Substitutions in a nanobody against a bacterial tetraphosphatase

The target is the symmetrical bis(5'-nucleosyl)-tetraphosphatase of Halalkalibacterium halodurans.

Target sequence: MNRGKALQLVKPHLTEHRYQHTIGVMETAIDLAKLYGADQQKAELAAIFHDYAKFRDKNEMRTLIREKLSQQDILFYGDELLHAPCGAYYVREEVGIEDEDVLQAIRFHTTGRPNMSLLEKIIFLADYIEPNRQFPGVEKVRTQAKTDLNGAIISSLVNTITFLLKKNQPIYPDTLATYNQLLLEQK

Starting nanobody, numbered sequentially along its chain: QLQLVESGGGLVQAGGSLRLSCTASGSADYAGWFRQGPGKEREFVASIYWSDGNTYYVDSVKGRFTISRDNAKNTLYLQMNSLKSEDTAVYYCAAATYDGDGTKVHWGKGTRVTVSS

Predicted structure:
Amino acid sequence: MNRGKALQLVKPHLTEHRYQHTIGVMETAIDLAKLYGADQQKAELAAIFHDYAKFRDKNEMRTLIREKLSQQDILFYGDELLHAPCGAYYVREEVGIEDEDVLQAIRFHTTGRPNMSLLEKIIFLADYIEPNRQFPGVEKVRTQAKTDLNGAIISSLVNTITFLLKKNQPIYPDTLATYNQLLLEQK
Amino acid sequence: QLQLVESGGGLVQAGGSLRLSCTASGSADYAGWFRQGPGKEREFVASIYWSDGNTYYVDSVKGRFTISRDNAKNTLYLQMNSLKSEDTAVYYCAAATYDGDGTKVHWGKGTRVTVSS
Repeated sequence: MNRGKALQLVKPHLTEHRYQHTIGVMETAIDLAKLYGADQQKAELAAIFHDYAKFRDKNEMRTLIREKLSQQDILFYGDELLHAPCGAYYVREEVGIEDEDVLQAIRFHTTGRPNMSLLEKIIFLADYIEPNRQFPGVEKVRTQAKTDLNGAIISSLVNTITFLLKKNQPIYPDTLATYNQLLLEQK
Repeated sequence: QLQLVESGGGLVQAGGSLRLSCTASGSADYAGWFRQGPGKEREFVASIYWSDGNTYYVDSVKGRFTISRDNAKNTLYLQMNSLKSEDTAVYYCAAATYDGDGTKVHWGKGTRVTVSS
């Protein structure tokens, strides 16, 4: 599937603002894939479709998780986590992408997981640092991303976890486990 | 705001049974049980969708544990049969409400279950 076809398929599911974010993630993921030696075509495809379910009806997504997906506990950790696992399912079923590397990068792009693949790391980080992001602290992570993929991911997780703690929001177990694993591997 | 109080934990012999209860101060849309064993991370055990009673169980408890609810009492139950030493844990009740403000989740303080071999 080429870029033009993929963008045509995703665009009806996104607002204009989210579509521009998607372009930013796509370009960032390709650059990171070049820099760190990942498959550029898979990075492009996973980035284009990562938010495929972003605006899907929340009750539909909750039903999908209850009926079809094994990751049931995610329903206890907030609405912002629904679209990644549901998106991987919809991209497989509605778009016909069966590449497991691509689907797993979509599935885990919000929470991370322990032992992420290189592609998963790239999509996770690209979603955080793409040029349209304007939140505090993002420039430090963009600078780190140029030389230290895992360090940049750790910095993004520190920022995300700190934000959740300040709002008294729960931290999904895989997100905390990802932080701990990467931090302990820095030796 | 939603308060959850667990009860029913205790010491039981392997092969025995125990029933946990979780009383909520109000209604919820989705509810479930988590557990944390010694030296382990908290893990999901079972859940129930409140309106229709549909249930889900992790493989390790299927056929042994039954989750249920009583709408009139706003109470969630976990019936645990054929208990194993591996089931020793603090069991936590969780409840989620889904509304225009998004998902709100509440956790109980837990009740301890010890299964002696």

All structures and binding outcomes here are computational estimates, and none has been measured.

1. What happens with Y30->D, A31->D and T103->K in the binder? Y30 lies against target R66, L75 and F76 and hydrogen-bonds to Q72, while binder A31 grazes F76 and binder T103 hydrogen-bonds to target D79. The variant is predicted to bind far more weakly, so the starting design remains the current lead. It cannot be placed reliably on the target. Bringing carboxylates toward the nonpolar L75 and F76 may be costly, as may losing the threonine's hydrogen bonds.

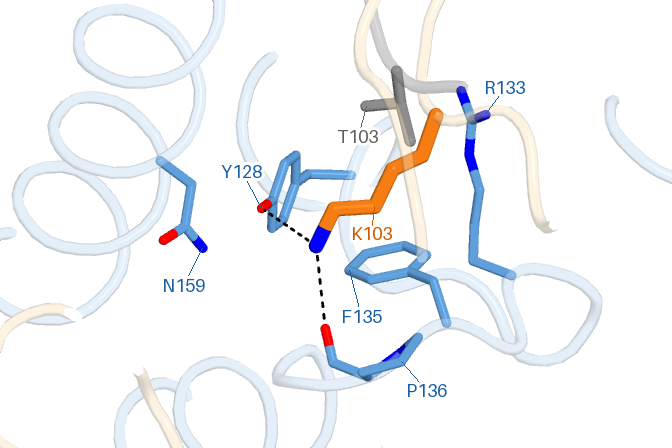
T103->K is shown with the old binder overlaid on the new pose, the old side chain gray, the new one orange, and target Y128, R133, F135, P136 and N159 blue. The close-ups each come from a single predicted structure, whose polar contacts are dashed; the description keeps to bonds found in a majority of the models.

2. How do A31->F, G102->F and V105->I fare? Binder A31 and G102 only brush target F76 and D79, respectively, and V105 rests on the same F76 ring. The set is computed to be unfavorable and is dropped. With the binding mode uncertain, crowding by the larger side chains is only a possible explanation.

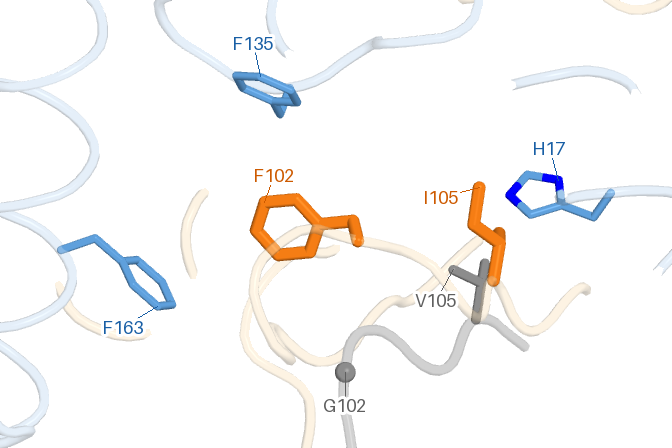
G102->F and V105->I appear with target H17, F135 and F163, the old binder overlaid on the new pose.

3. What is the effect of G32->W with A94->F? Binder G32 just reaches target F76, while A94 sits directly against it. The calculation strongly disfavors the pair, and the current lead stands. No dependable complex emerges, perhaps because the new rings fill the space that F76 needs.

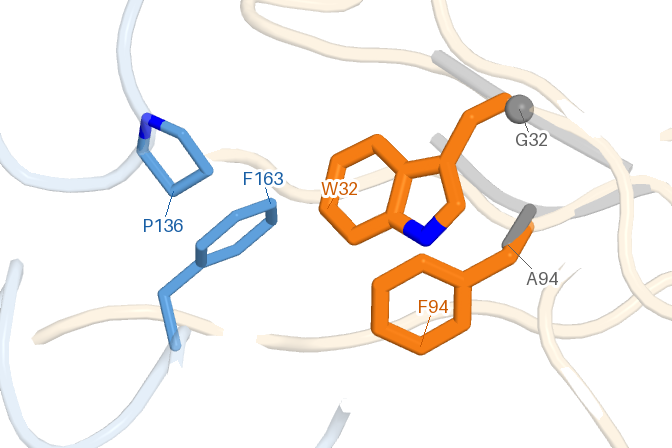
G32->W and A94->F appear with target P136 and F163, the old binder overlaid on the new pose.

4. What about Y49->E and G102->R? Binder Y49 leans on target R66, and binder G102 is at the edge of target D79. These substitutions are expected to hurt slightly and are not kept. Although each new charge looks complementary to its target neighbor, the pose is too uncertain to show salt bridges. A tyrosine ring may simply suit R66 better.

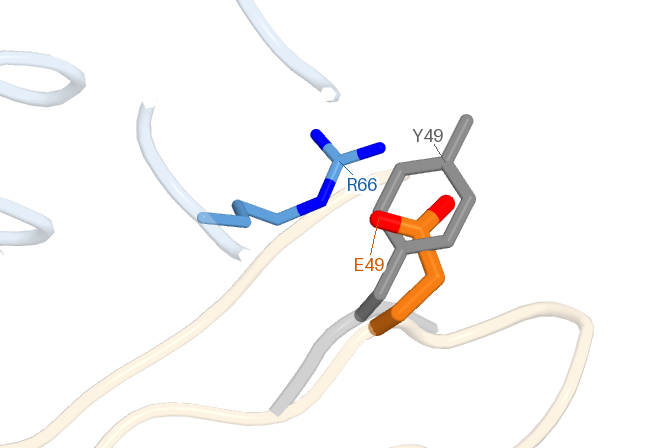
Binder Y49->E is drawn with target R66.

5. What comes of Y98->L, G102->Q and V105->L? Binder Y98 rests on target R62, binder G102 skims target D79, and binder V105 meets target F76. This variant is predicted to bind more tightly and becomes the current lead. L105 reaches target Y77 as well as F76, Q102 lightly touches target K58, R62 and D79, and L98 only grazes target N59 and R62. Binder Y30 trades its contacts with target R66 and Q72 for a hydrogen bond to the L75 backbone, while binder Y56 and D101 settle against target R66 and K58, respectively. Broader coverage may explain the gain, but no substitution can be credited alone.

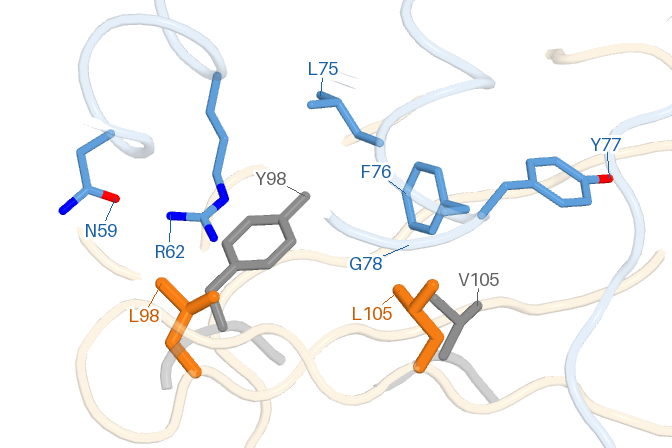
V105->L and Y98->L are shown with target N59, R62, L75, F76, Y77 and G78.

6. How does the binder respond to Y30->D, D101->S, Q102->G and L105->T? On the target, Y30 contacts L75 and F76, D101 contacts K58 and R62, Q102 brushes K58, R62 and D79, and L105 covers F76 and Y77. Predicted binding is about the same, so the current lead stays. D30 forms salt bridges with target R62 and R66, and T105 hydrogen-bonds to the target F76 backbone. However, S101 makes no lasting contact, and binder T103 loses its hydrogen bond to R62. The gains and losses plausibly cancel.

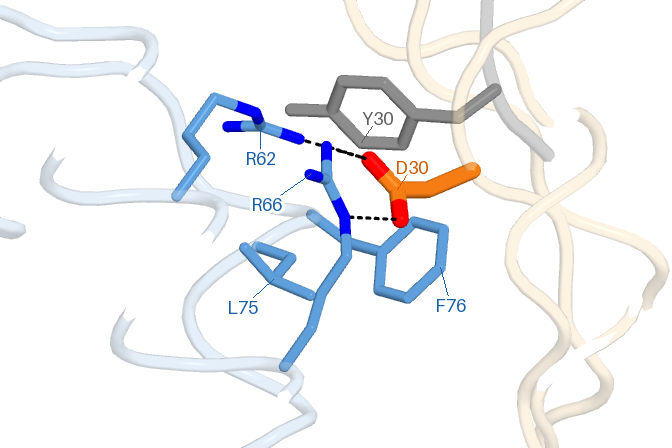
Y30->D is shown with target R62, R66, L75 and F76.

7. What does D101->S do alone? Binder D101 lies against target K58 and uses its backbone to hydrogen-bond to target R62. The substitution is computed to be roughly neutral and is not carried forward. Serine keeps the backbone bond and gives up the K58 contact, which suggests that the aspartate side chain contributes little.

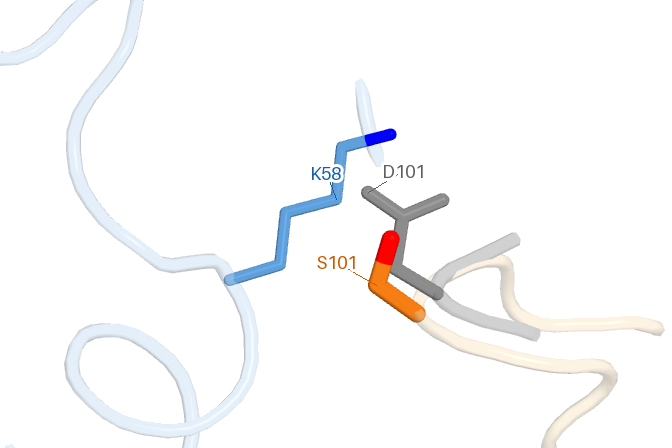
Binder D101->S is drawn with target K58.

8. What follows from A31->W, A95->Y, D101->E and T103->Y? Binder A31 and A95 make glancing contact with target F76. D101 meets target K58 and R62, and T103 hydrogen-bonds to target R62 and D79. Far weaker binding is predicted, leaving the current lead in place. There is no trustworthy pose to inspect, but large rings may crowd the area around F76, and tyrosine is unlikely to reproduce threonine's close hydrogen bonds.

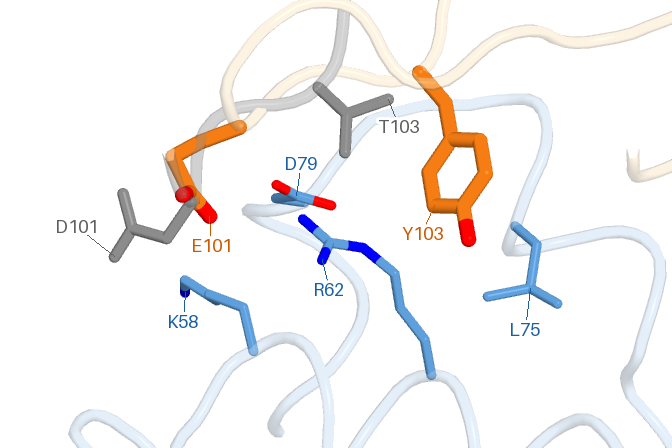
D101->E and T103->Y appear with target K58, R62, L75 and D79.

9. How does A31->M combine with L105->T? Binder A31 grazes target F76, and L105 lies across target F76 and Y77. Favored by the calculation, this variant becomes the current lead. M31 still makes only faint contact. T105 gives up Y77 but stays against F76 and adds a hydrogen bond to its backbone. That bond or the smaller, branched shape may help, although the methionine's share cannot be separated.

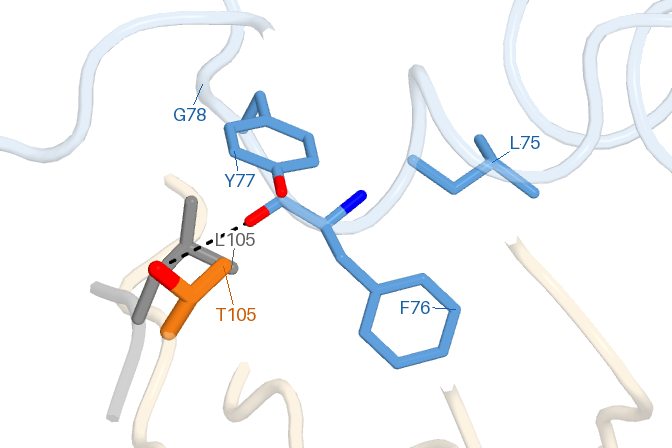
L105->T is shown with target L75, F76, Y77 and G78.

10. What results from Y30->D with T105->V? Binder Y30 covers target L75 and F76 and hydrogen-bonds to the L75 backbone, while binder T105 touches F76 and bonds to its backbone. The pair is expected to hurt and is set aside. D30 forms salt bridges with target R62 and R66 but leaves L75, and V105 keeps the F76 contact without the hydrogen bond. Binder D52 loses its salt bridge to R66, and binder D101 and T103 lose hydrogen bonds to R62. The aspartate may therefore be displacing the arginines' existing partners while leaving L75 uncovered.

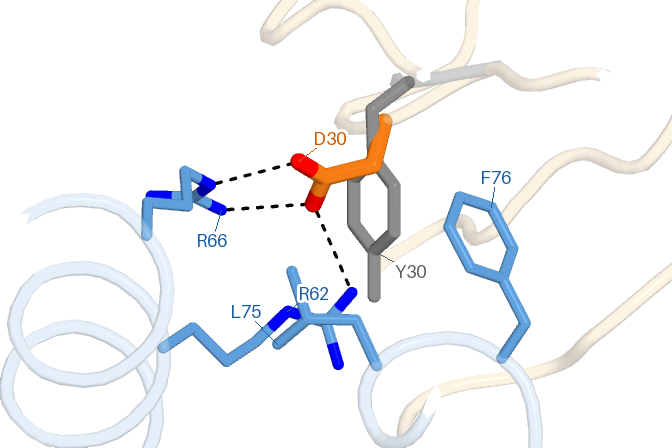
Y30->D appears with target R62, R66, L75 and F76.

11. What happens with Y30->D, M31->A, A96->I and L98->Y? Binder Y30 engages target L75 and F76, M31 skims target F76, A96 has no consistent contact, and L98 rests on target R62. The combination is computed to be slightly favorable and becomes the current lead. D30 forms a salt bridge with target R66, which binder D52 loses, and I96 fits against L75 and F76. The restored A31 and Y98 touch the same target residues as their predecessors. Isoleucine may replace the nonpolar cover that Y30 provided, while lost backbone hydrogen bonds from binder D101 and T103 may limit the gain.

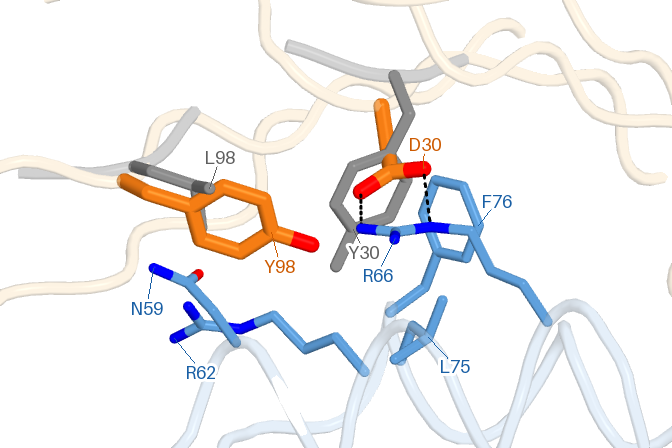
Y30->D and L98->Y are drawn with target N59, R62, R66, L75 and F76.

12. How do Y49->N, I96->A, G100->S and D101->S fare? Binder Y49 lies along target R66, I96 covers target L75 and F76, G100 has no stable contact, and D101 just reaches target K58. The variant is strongly disfavored by the calculation and is discarded. N49 still meets R66, and A96 retains F76 but loses L75. Neither serine makes more than a light contact. Since D101->S was about neutral earlier, the smaller side chains at 96 and 49 are likelier causes, though replacing glycine could also strain the loop.

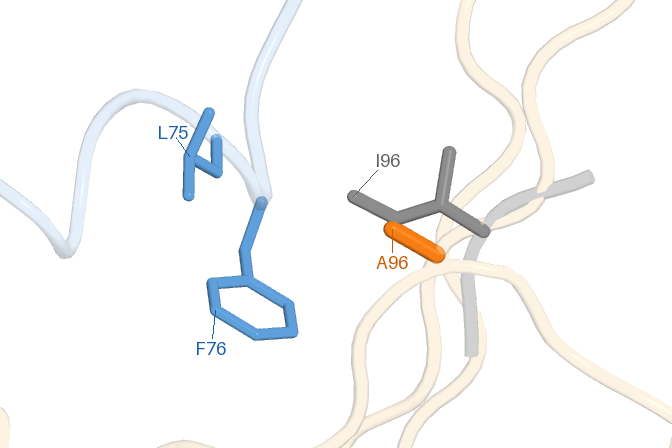
I96->A is shown with target L75 and F76.

13. What about Y49->R with I96->A? Binder Y49 again starts against target R66, and I96 against target L75 and F76. This variant is predicted to bind much more weakly, so the current lead is unchanged. Its placement on the target is unresolved. Arginine may repel R66, and a further large setback involving I96->A suggests that isoleucine matters, although both such variants also replace Y49.

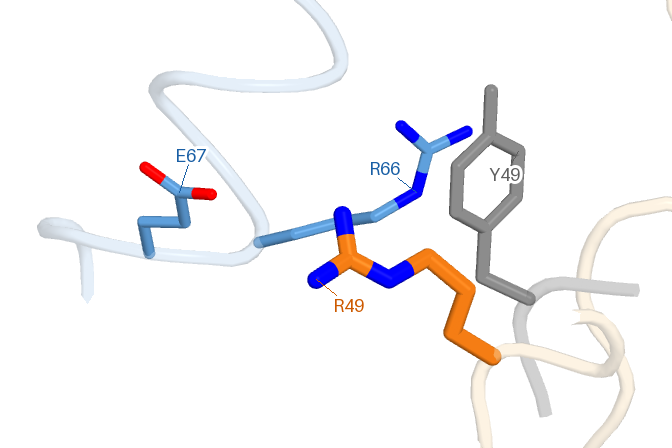
Y49->R appears with target R66 and E67.

14. What does T105->V do alone? Binder T105 rests on target F76 and hydrogen-bonds to its backbone. The substitution is expected to help, and the variant becomes the current lead. V105 keeps the packing without that bond. Binder F34 shifts from target D73 to Y77, and binder F44 from target Q72 to F76. Binder N54 gains a hydrogen bond to Q72, while binder Y56 leaves target R66. Valine has threonine's shape without the hydroxyl and may seat better against the aromatic ring. It is also part of the unfavorable variant 10, so its benefit may depend on its neighbors or be outweighed there by Y30->D.

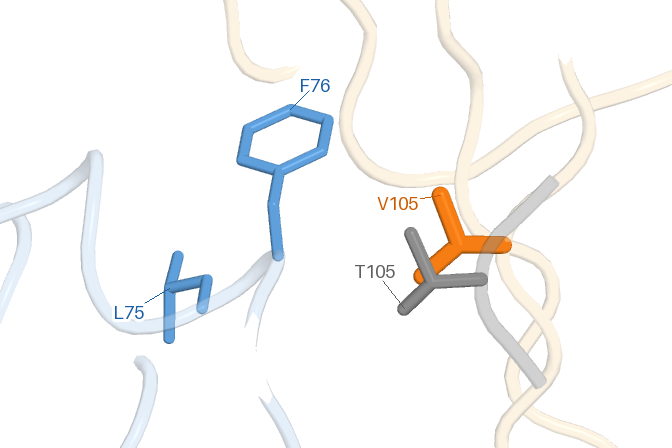
T105->V is drawn with target L75 and F76.

Variant 14 is the best design overall and is predicted to bind far more tightly than the start. Its net substitutions are Y30->D, A96->I and G102->Q.

Final sequence: QLQLVESGGGLVQAGGSLRLSCTASGSADDAGWFRQGPGKEREFVASIYWSDGNTYYVDSVKGRFTISRDNAKNTLYLQMNSLKSEDTAVYYCAAITYDGDQTKVHWGKGTRVTVSS

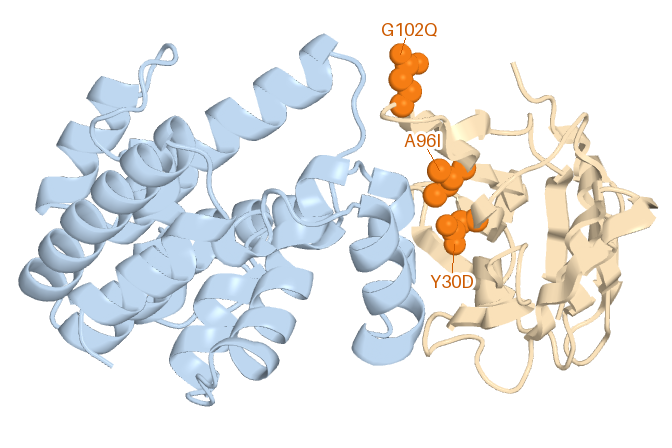
The whole final complex is shown with the target pale blue, the binder pale orange, and the side chains that differ from the start as orange spheres.

What does this target want from a binder? The predictions favor a close, largely nonpolar fit around target F76 and its neighbors L75 and Y77, supplied by binder F34, F44, S47, A94, I96 and V105. Valine is preferred to threonine at 105 in the final setting, the only gain traced to a single substitution. Support for isoleucine at 96 comes from combinations.

Around that center, the predictions favor tyrosines at binder 49 and 98 against target R66 and R62, though leucine is tolerated at 98. They also favor threonine at 103 for hydrogen bonds to target R62 and D79. Aspartate at binder 30 pairs with R66, but it is part of a gain only when I96 covers L75. Binder N54 and Y56, never varied, contact the target's S70 to Q72 stretch, while the contribution of binder Q102 remains uncertain.

The predictions disfavor combinations that put large aromatic side chains at binder 31, 32, 94, 95, 102 or 103, and those that replace Y49 or shrink I96. A new salt bridge or hydrogen bond does not ensure tighter predicted binding, particularly when it costs existing contacts.